The target was a fimbrial protein from Citrobacter, possibly a single domain of it. The site examined consisted mostly of strands and loops.

Target sequence: MDTQRIKLGLLSSAIGLLLSAQAFAADVVVTDAGKVHFKGNVVDSPCVVSAGDQGADLTVMLSDVALTQFYGASSSTSAGVAGNHKETFTINMEKCSSADVQNITFTFKGTPDTKDPTVLKNTSIATPAAVDVGIAIFDGATKLSLGTASGVLTIPAGETTGHKDFQADYYTTGTGVTKGAVDAVATFDVTFS

Starting 63-residue minibinder: KKKYRWNMIVFNSGGMDPELVKKYQKKFRELSKKANKAKTEEEREKYEKMMDEVVDELEKALQ

Folding the sequences together gives this model.
């Protein structure tokens, strides 16, 4: 019974019994109109935000990088070295209000690397997973620390779209870099001013 | 000045399960919509905490 108490989220009062019999006969939570679901929000965001070609979902594929890319002068790895394998990704702004100029910044967040909290931690559990390397995000030539706002994207009054490009790259966080998989996860906030 | 929490970006150099990633990205997106729709800061913070938990779950599930 307790595992099914969640069913009560829709119409847990006595009135809910009258409505719960409508579509599925099983759990009222899944009784959407036929097999067509109309979901949406009206939000007060000045723009619709999408990343990449598929709206809000983005996976950035990084090409392989040689361990020797991270060598310093002595053929040993060094911290704070980019992989020179930047991959560009784009955040698109659409359906923006045309009444006013939009000034937009992006702030990336995620699990920080333990040794260098400005970059994303490698969360891969592959065998092997790379050690002492994470993912840095770049705004043009500038490495963008986690939690730091990007440069401003300005969308002039009268325009309804815009975009900003960023790059992701490998970035060493210690001197004991080892080969292996690198995976990382970021989220971002969009700030309008 | 308004801040909106939007979506999850996954950086992948190794063999992540793309269907697993899509599942978590979808869950994150649904919570983001609720956070952006929230009428109180307390409600917004609740959903933002749940979004952080989705990221943590994905990071633990990556292989």

Structures and binding changes were computed, not measured, and reflect a model's assessment of each interface. Each round mutated the incumbent, the best binder so far. The starting design had no reliable placement on the target.

## Round 1

Tyr4 to Phe changed the binder's strand, while Phe28 to Ser and Lys37 to Leu changed its first helix. None of the old residues had defined contacts. Predicted affinity stood about level with the incumbent's, and the placement remained uncertain.

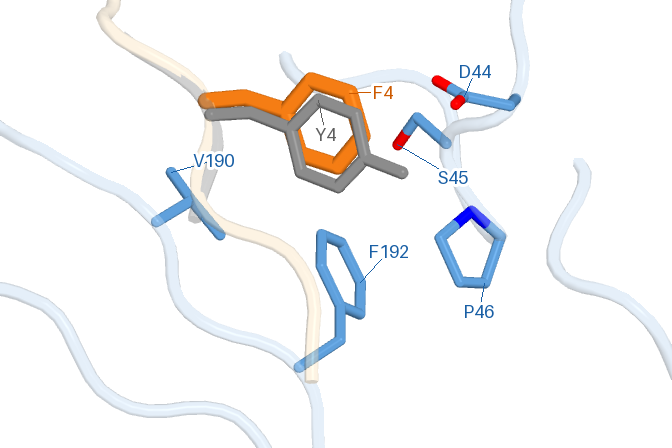
Tyr4 to Phe near target Asp44, Pro46 and Phe192, with the old side chain gray, the new orange and target residues blue. Here and below, any dashes link polar atoms that lie close in one sampled model; the discussion ignores those that don't recur across predictions.

## Round 2

Arg29 to Met and Asp56 to Lys altered one charge on each helix, where no partners could be assigned. The computed binding call was essentially unchanged, again without a dependable pose.

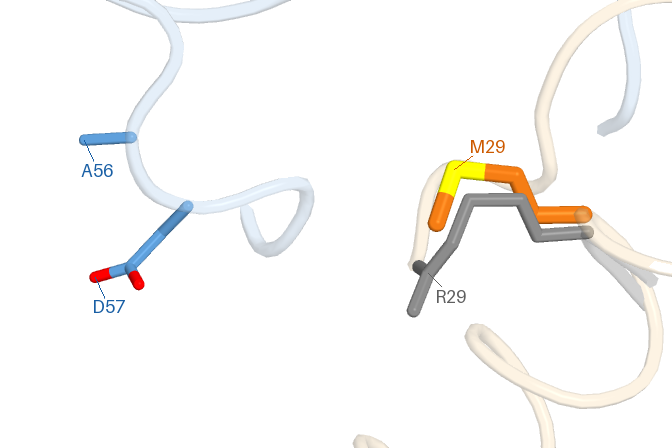
Arg29 to Met near target Ala56 and Asp57.

## Round 3

Lys3 to Arg came with the helix mutations Phe28 to Tyr and Leu58 to Gln, all at positions without established contacts. Benchmarked against the incumbent, the variant ranked about equally for predicted binding. No clear interface emerged.

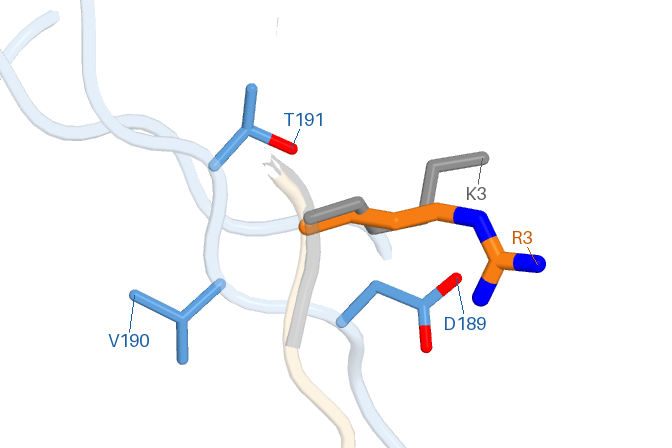
Lys3 to Arg near target Asp189, Val190 and Thr191.

## Round 4

Val10 to Ser put a hydroxyl on the strand, and Phe28 to Leu removed a ring from the first helix. Neither old residue had known partners. Predicted affinity fell below the incumbent's, with no trustworthy contacts to explain why.

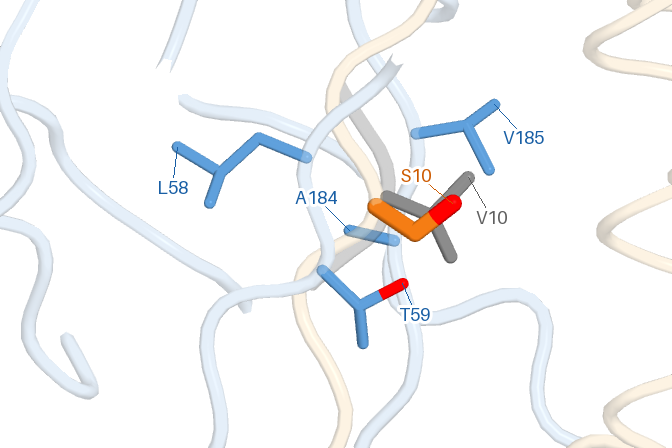
Val10 to Ser near target Leu58, Thr59 and Val185.

## Round 5

Met8 to Glu and Phe11 to Met replaced two hydrophobic strand residues whose partners were unresolved. The computed call was weaker binding. The pose stayed uncertain, and either mutation could have been responsible.

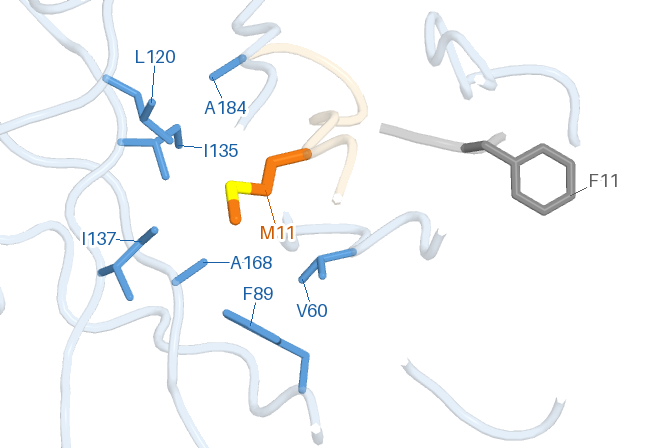
Phe11 to Met, with the old binder laid onto the new pose, near target Val60, Phe89 and Ile137.

## Round 6

Lys2 to Met, Phe11 to Tyr and Glu59 to Gln removed two charges and added a ring hydroxyl, again with no prior contacts to go on. The variant ranked below the incumbent for predicted binding and had no settled position. Both Phe11 substitutions had now accompanied losses, though neither was isolated.

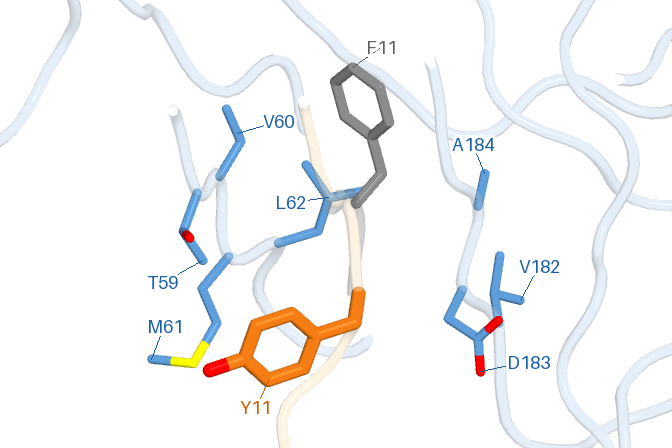
Phe11 to Tyr near target Val60, Leu62 and Ala184.

## Round 7

Asn7 to Tyr in the strand and Ser13 to Phe in the following loop put rings in place of small polar residues without assigned partners. Modelled affinity dropped below the incumbent's. The pose was too doubtful to supply a reason.

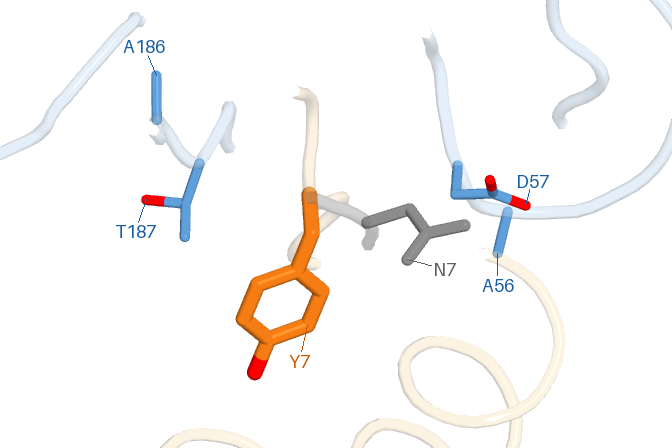
Asn7 to Tyr near target Ala56, Asp57 and Thr187.

## Round 8

Asn12 to Thr and Ser13 to Thr changed the strand's end and the adjoining loop, neither yet reliably placed. The computed binding call improved, and the variant became the incumbent.

A defined interface appeared. Thr12 formed backbone hydrogen bonds with target Val60 and Leu62, rested against Met61 and hydrogen-bonded to Asp183. Thr13 met target Leu62, Tyr170 and Val182, hydrogen-bonding to the last one's backbone. Threonine's branched side chain favors extended conformations, so the pair may have helped the strand align between two target segments.

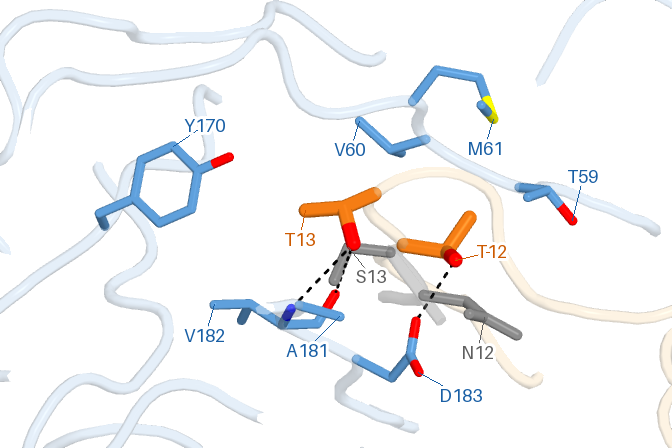
Asn12 to Thr and Ser13 to Thr near target Val60, Met61, Tyr170, Val182 and Asp183.

## Round 9

Val10 to Asp replaced a residue whose backbone paired with target Leu58 and Val60. Against the incumbent, the variant ranked lower for predicted binding. The reliable pose disappeared. Aspartate forms strands poorly and is costly to bury. A need for a hydrophobic strand former here would also fit the serine result in round 4.

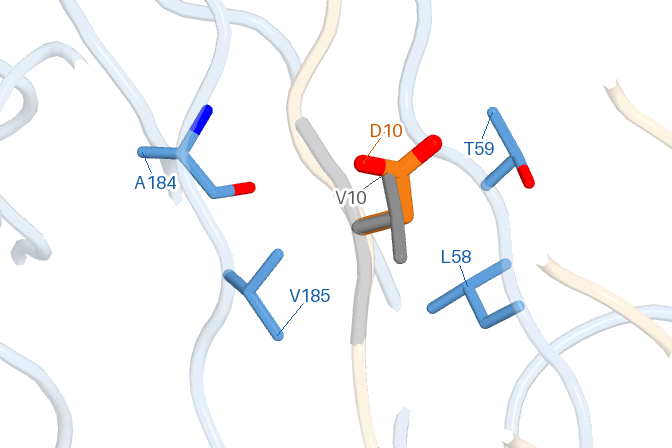
Val10 to Asp near target Leu58, Thr59 and Val185.

## Round 10

Lys33 to Ile changed a first-helix residue with no persistent target contact. Predicted affinity rose far above the incumbent's, and the mutation was kept.

Ile33 made no lasting contact either. Elsewhere, binder Lys2 gained a salt bridge and Tyr4 a hydrogen bond to target Asp44, while binder Arg29 bonded to the backbone of target Val49. The effect was presumably indirect, perhaps through the binder's own packing.

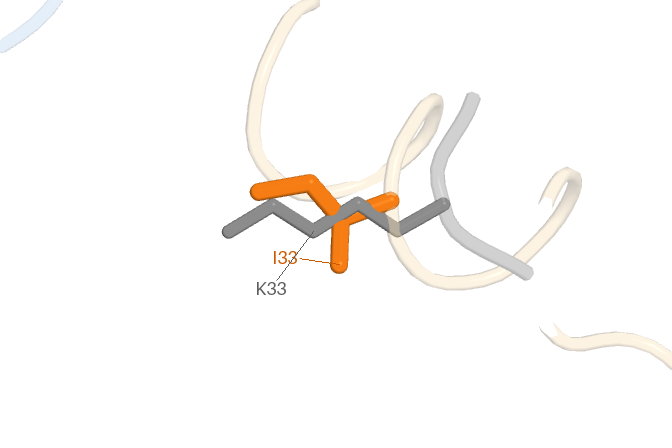
Lys33 to Ile, with no target residue close enough to draw.

## Round 11

Trp6 to Arg, Asn7 to Tyr and Pro18 to Met were combined. Trp6 had lain against target Val43, Val48 and Val49, and Asn7 against Phe188, while Pro18 had no regular partner. The computed call was stronger binding, and all three carried forward.

Arg6 formed a salt bridge with target Asp189, despite the like charge of nearby Lys109. Tyr7 nestled among target Val49, Leu58, Phe188 and Val190, hydrogen-bonding to the backbones of Val49 and Phe188. Met18 reached target Thr59. Binder Lys2 traded target Asp44 for Thr191, and Lys3 gained backbone pairing with target Phe192.

The strand seemed to have settled with a ring facing hydrophobic residues and a charge facing its complement. Tyr7 had also featured in round 7's loss, so any benefit probably depended on context.

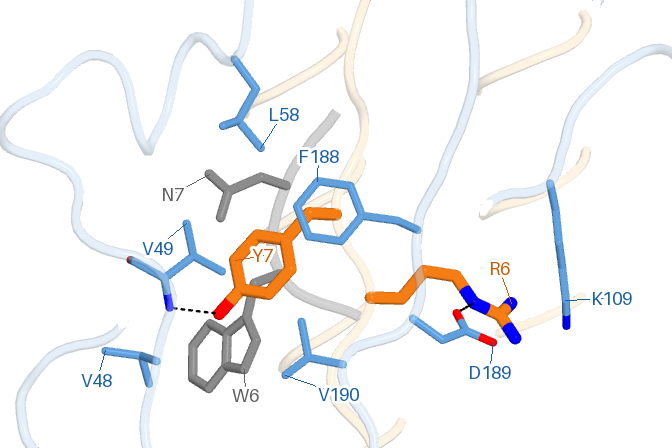
Trp6 to Arg and Asn7 to Tyr near target Val49, Lys109, Phe188 and Asp189.

## Round 12

Glu59 to Ala shortened a second-helix residue that hydrogen-bonded to target Thr111 and leaned on Val185. The variant ranked far below the incumbent for predicted binding. Ala59 kept neither contact, and binder Tyr4 and Val10 lost packing against target Thr191 and Thr59, respectively. Glutamate's reach and carboxylate probably anchored the helix beside the strand.

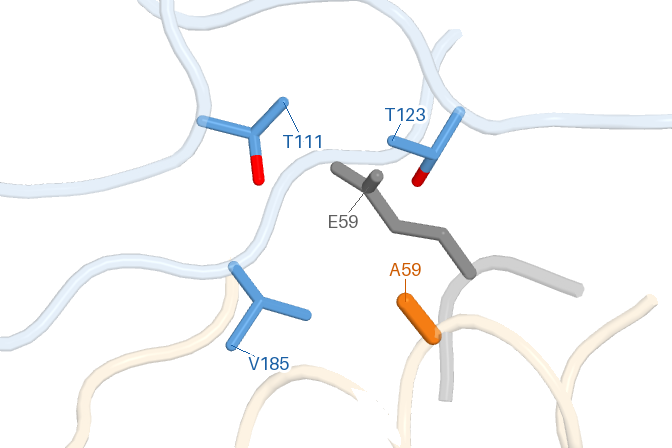
Glu59 to Ala near target Thr111, Thr123 and Val185.

## Round 13

The mutations were Lys2 to Pro, Tyr4 to Arg and Gln25 to Met. Lys2 had touched target Thr191, Tyr4 had touched Asp189 and Thr191, and Gln25 had hydrogen-bonded to the target's Leu58 backbone. Predicted affinity stood above the incumbent's, and this variant took over.

Pro2 still met target Thr191, but Arg4 only grazed Val190 and Thr191, and Met25 only brushed Leu58. Binder Arg6 gained target Thr187, while Tyr7 and Gln63 lost target Leu58 and Ile125, respectively. These contacts did not explain the gain.

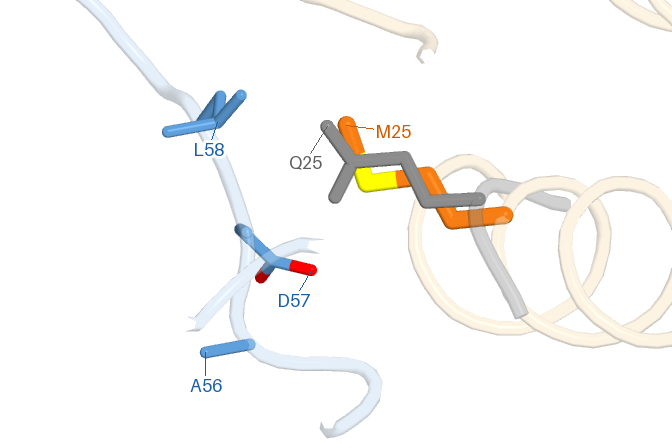
Gln25 to Met near target Ala56, Asp57 and Leu58.

## Round 14

Met16 to Val shortened a loop residue resting on target Asp183, and Asp56 to Lys reversed a charge with no consistent partner. The computed call was much weaker binding.

Val16 scarcely reached target Asp183, while Lys56 hydrogen-bonded to target Thr111. Among other shifts, binder Tyr7 lost its bond to target Val49, and Arg5 lost target Val48. Lost reach at position 16 was a plausible cause. However, Lys56 could not be cleared, since its neutral showing in round 2 came without a reliable pose.

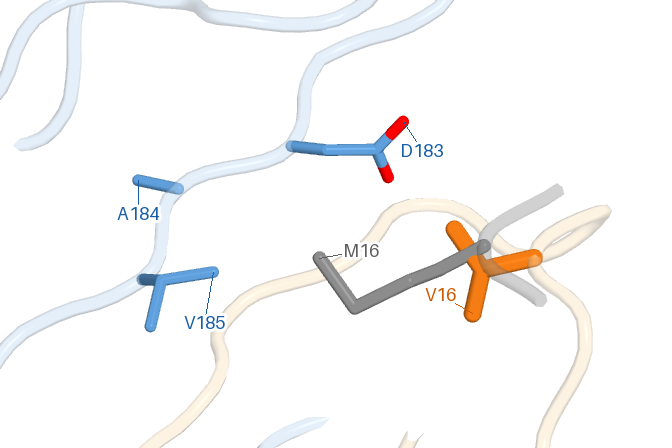
Met16 to Val near target Asp183, Ala184 and Val185.

## Round 15

Arg44 to Met, Val55 to Ala and Ala61 to Leu all lay in the second helix. Only Val55 had touched the target, lightly, at Val185 and Thr187. The variant ranked about equally for predicted binding and was not adopted. Ala55 kept those light contacts, and Met44 and Leu61 found no steady partners, suggesting that these positions were peripheral.

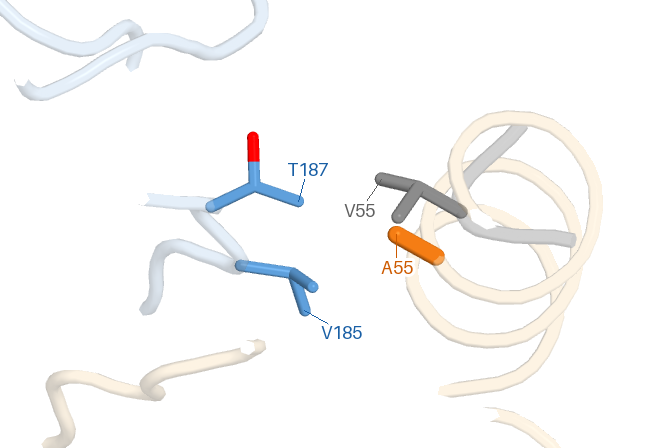
Val55 to Ala near target Val185 and Thr187.

## Round 16

Arg5 to Ala came with Glu19 to Asp and Ser32 to Leu. Arg5 had bonded to the backbones of target Cys47 and Val190 and lain against Val48 and Phe192. The other two had no stable contacts. Predicted affinity stayed about level, and the incumbent remained.

Ala5 retained only the backbone pairing with target Val190, while Asp19 and Leu32 stayed unengaged. Binder Arg29 exchanged target Asp53 for a salt bridge with Asp57. Arg5's side chain appeared dispensable, unless other changes compensated.

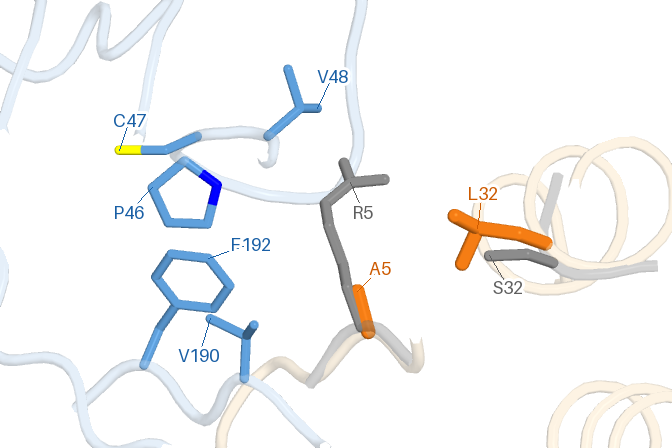
Arg5 to Ala and Ser32 to Leu near target Cys47, Val48, Val190 and Phe192.

## What the predictions favor

The best design came from round 13 and combined the mutations of rounds 8, 10, 11 and 13. Its predicted binding was far stronger than the start's, with a confidently modelled interface.

Final sequence: KPKRRRYMIVFTTGGMDMELVKKYMKKFRELSIKANKAKTEEEREKYEKMMDEVVDELEKALQ

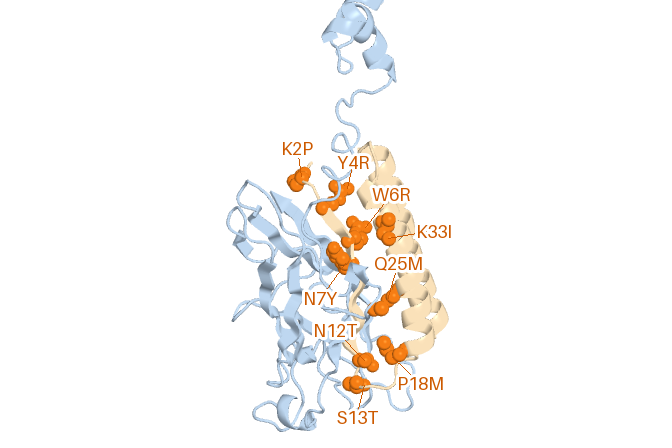
The final complex, with the target pale blue, the binder pale orange and side chains differing from the start as orange spheres.

The predictions favored a binder strand pairing with target Val182 to Phe192 on one side and Leu58 to Leu62 on the other. Large, mainly hydrophobic side chains at alternating binder positions carried the packing. Tyr7 met target Val49, Phe188 and Val190. Ile9, never varied, met target Leu58, Val60 and Phe89. Phe11 sat among target Val60, Phe89, Leu120, Ile135, Ile137 and Ala168.

Around this core, the favored binder had valine at 10, threonines at 12 and 13, a positive charge at 6 facing target Asp189, and glutamate at 59 reaching target Thr111. Ile33 helped greatly without steady target contact.

The clearest changes to avoid were aspartate at 10 and alanine at 59. Combined mutations also cautioned, less decisively, against serine at 10, replacing Phe11, and shortening Met16 while reversing the charge at 56.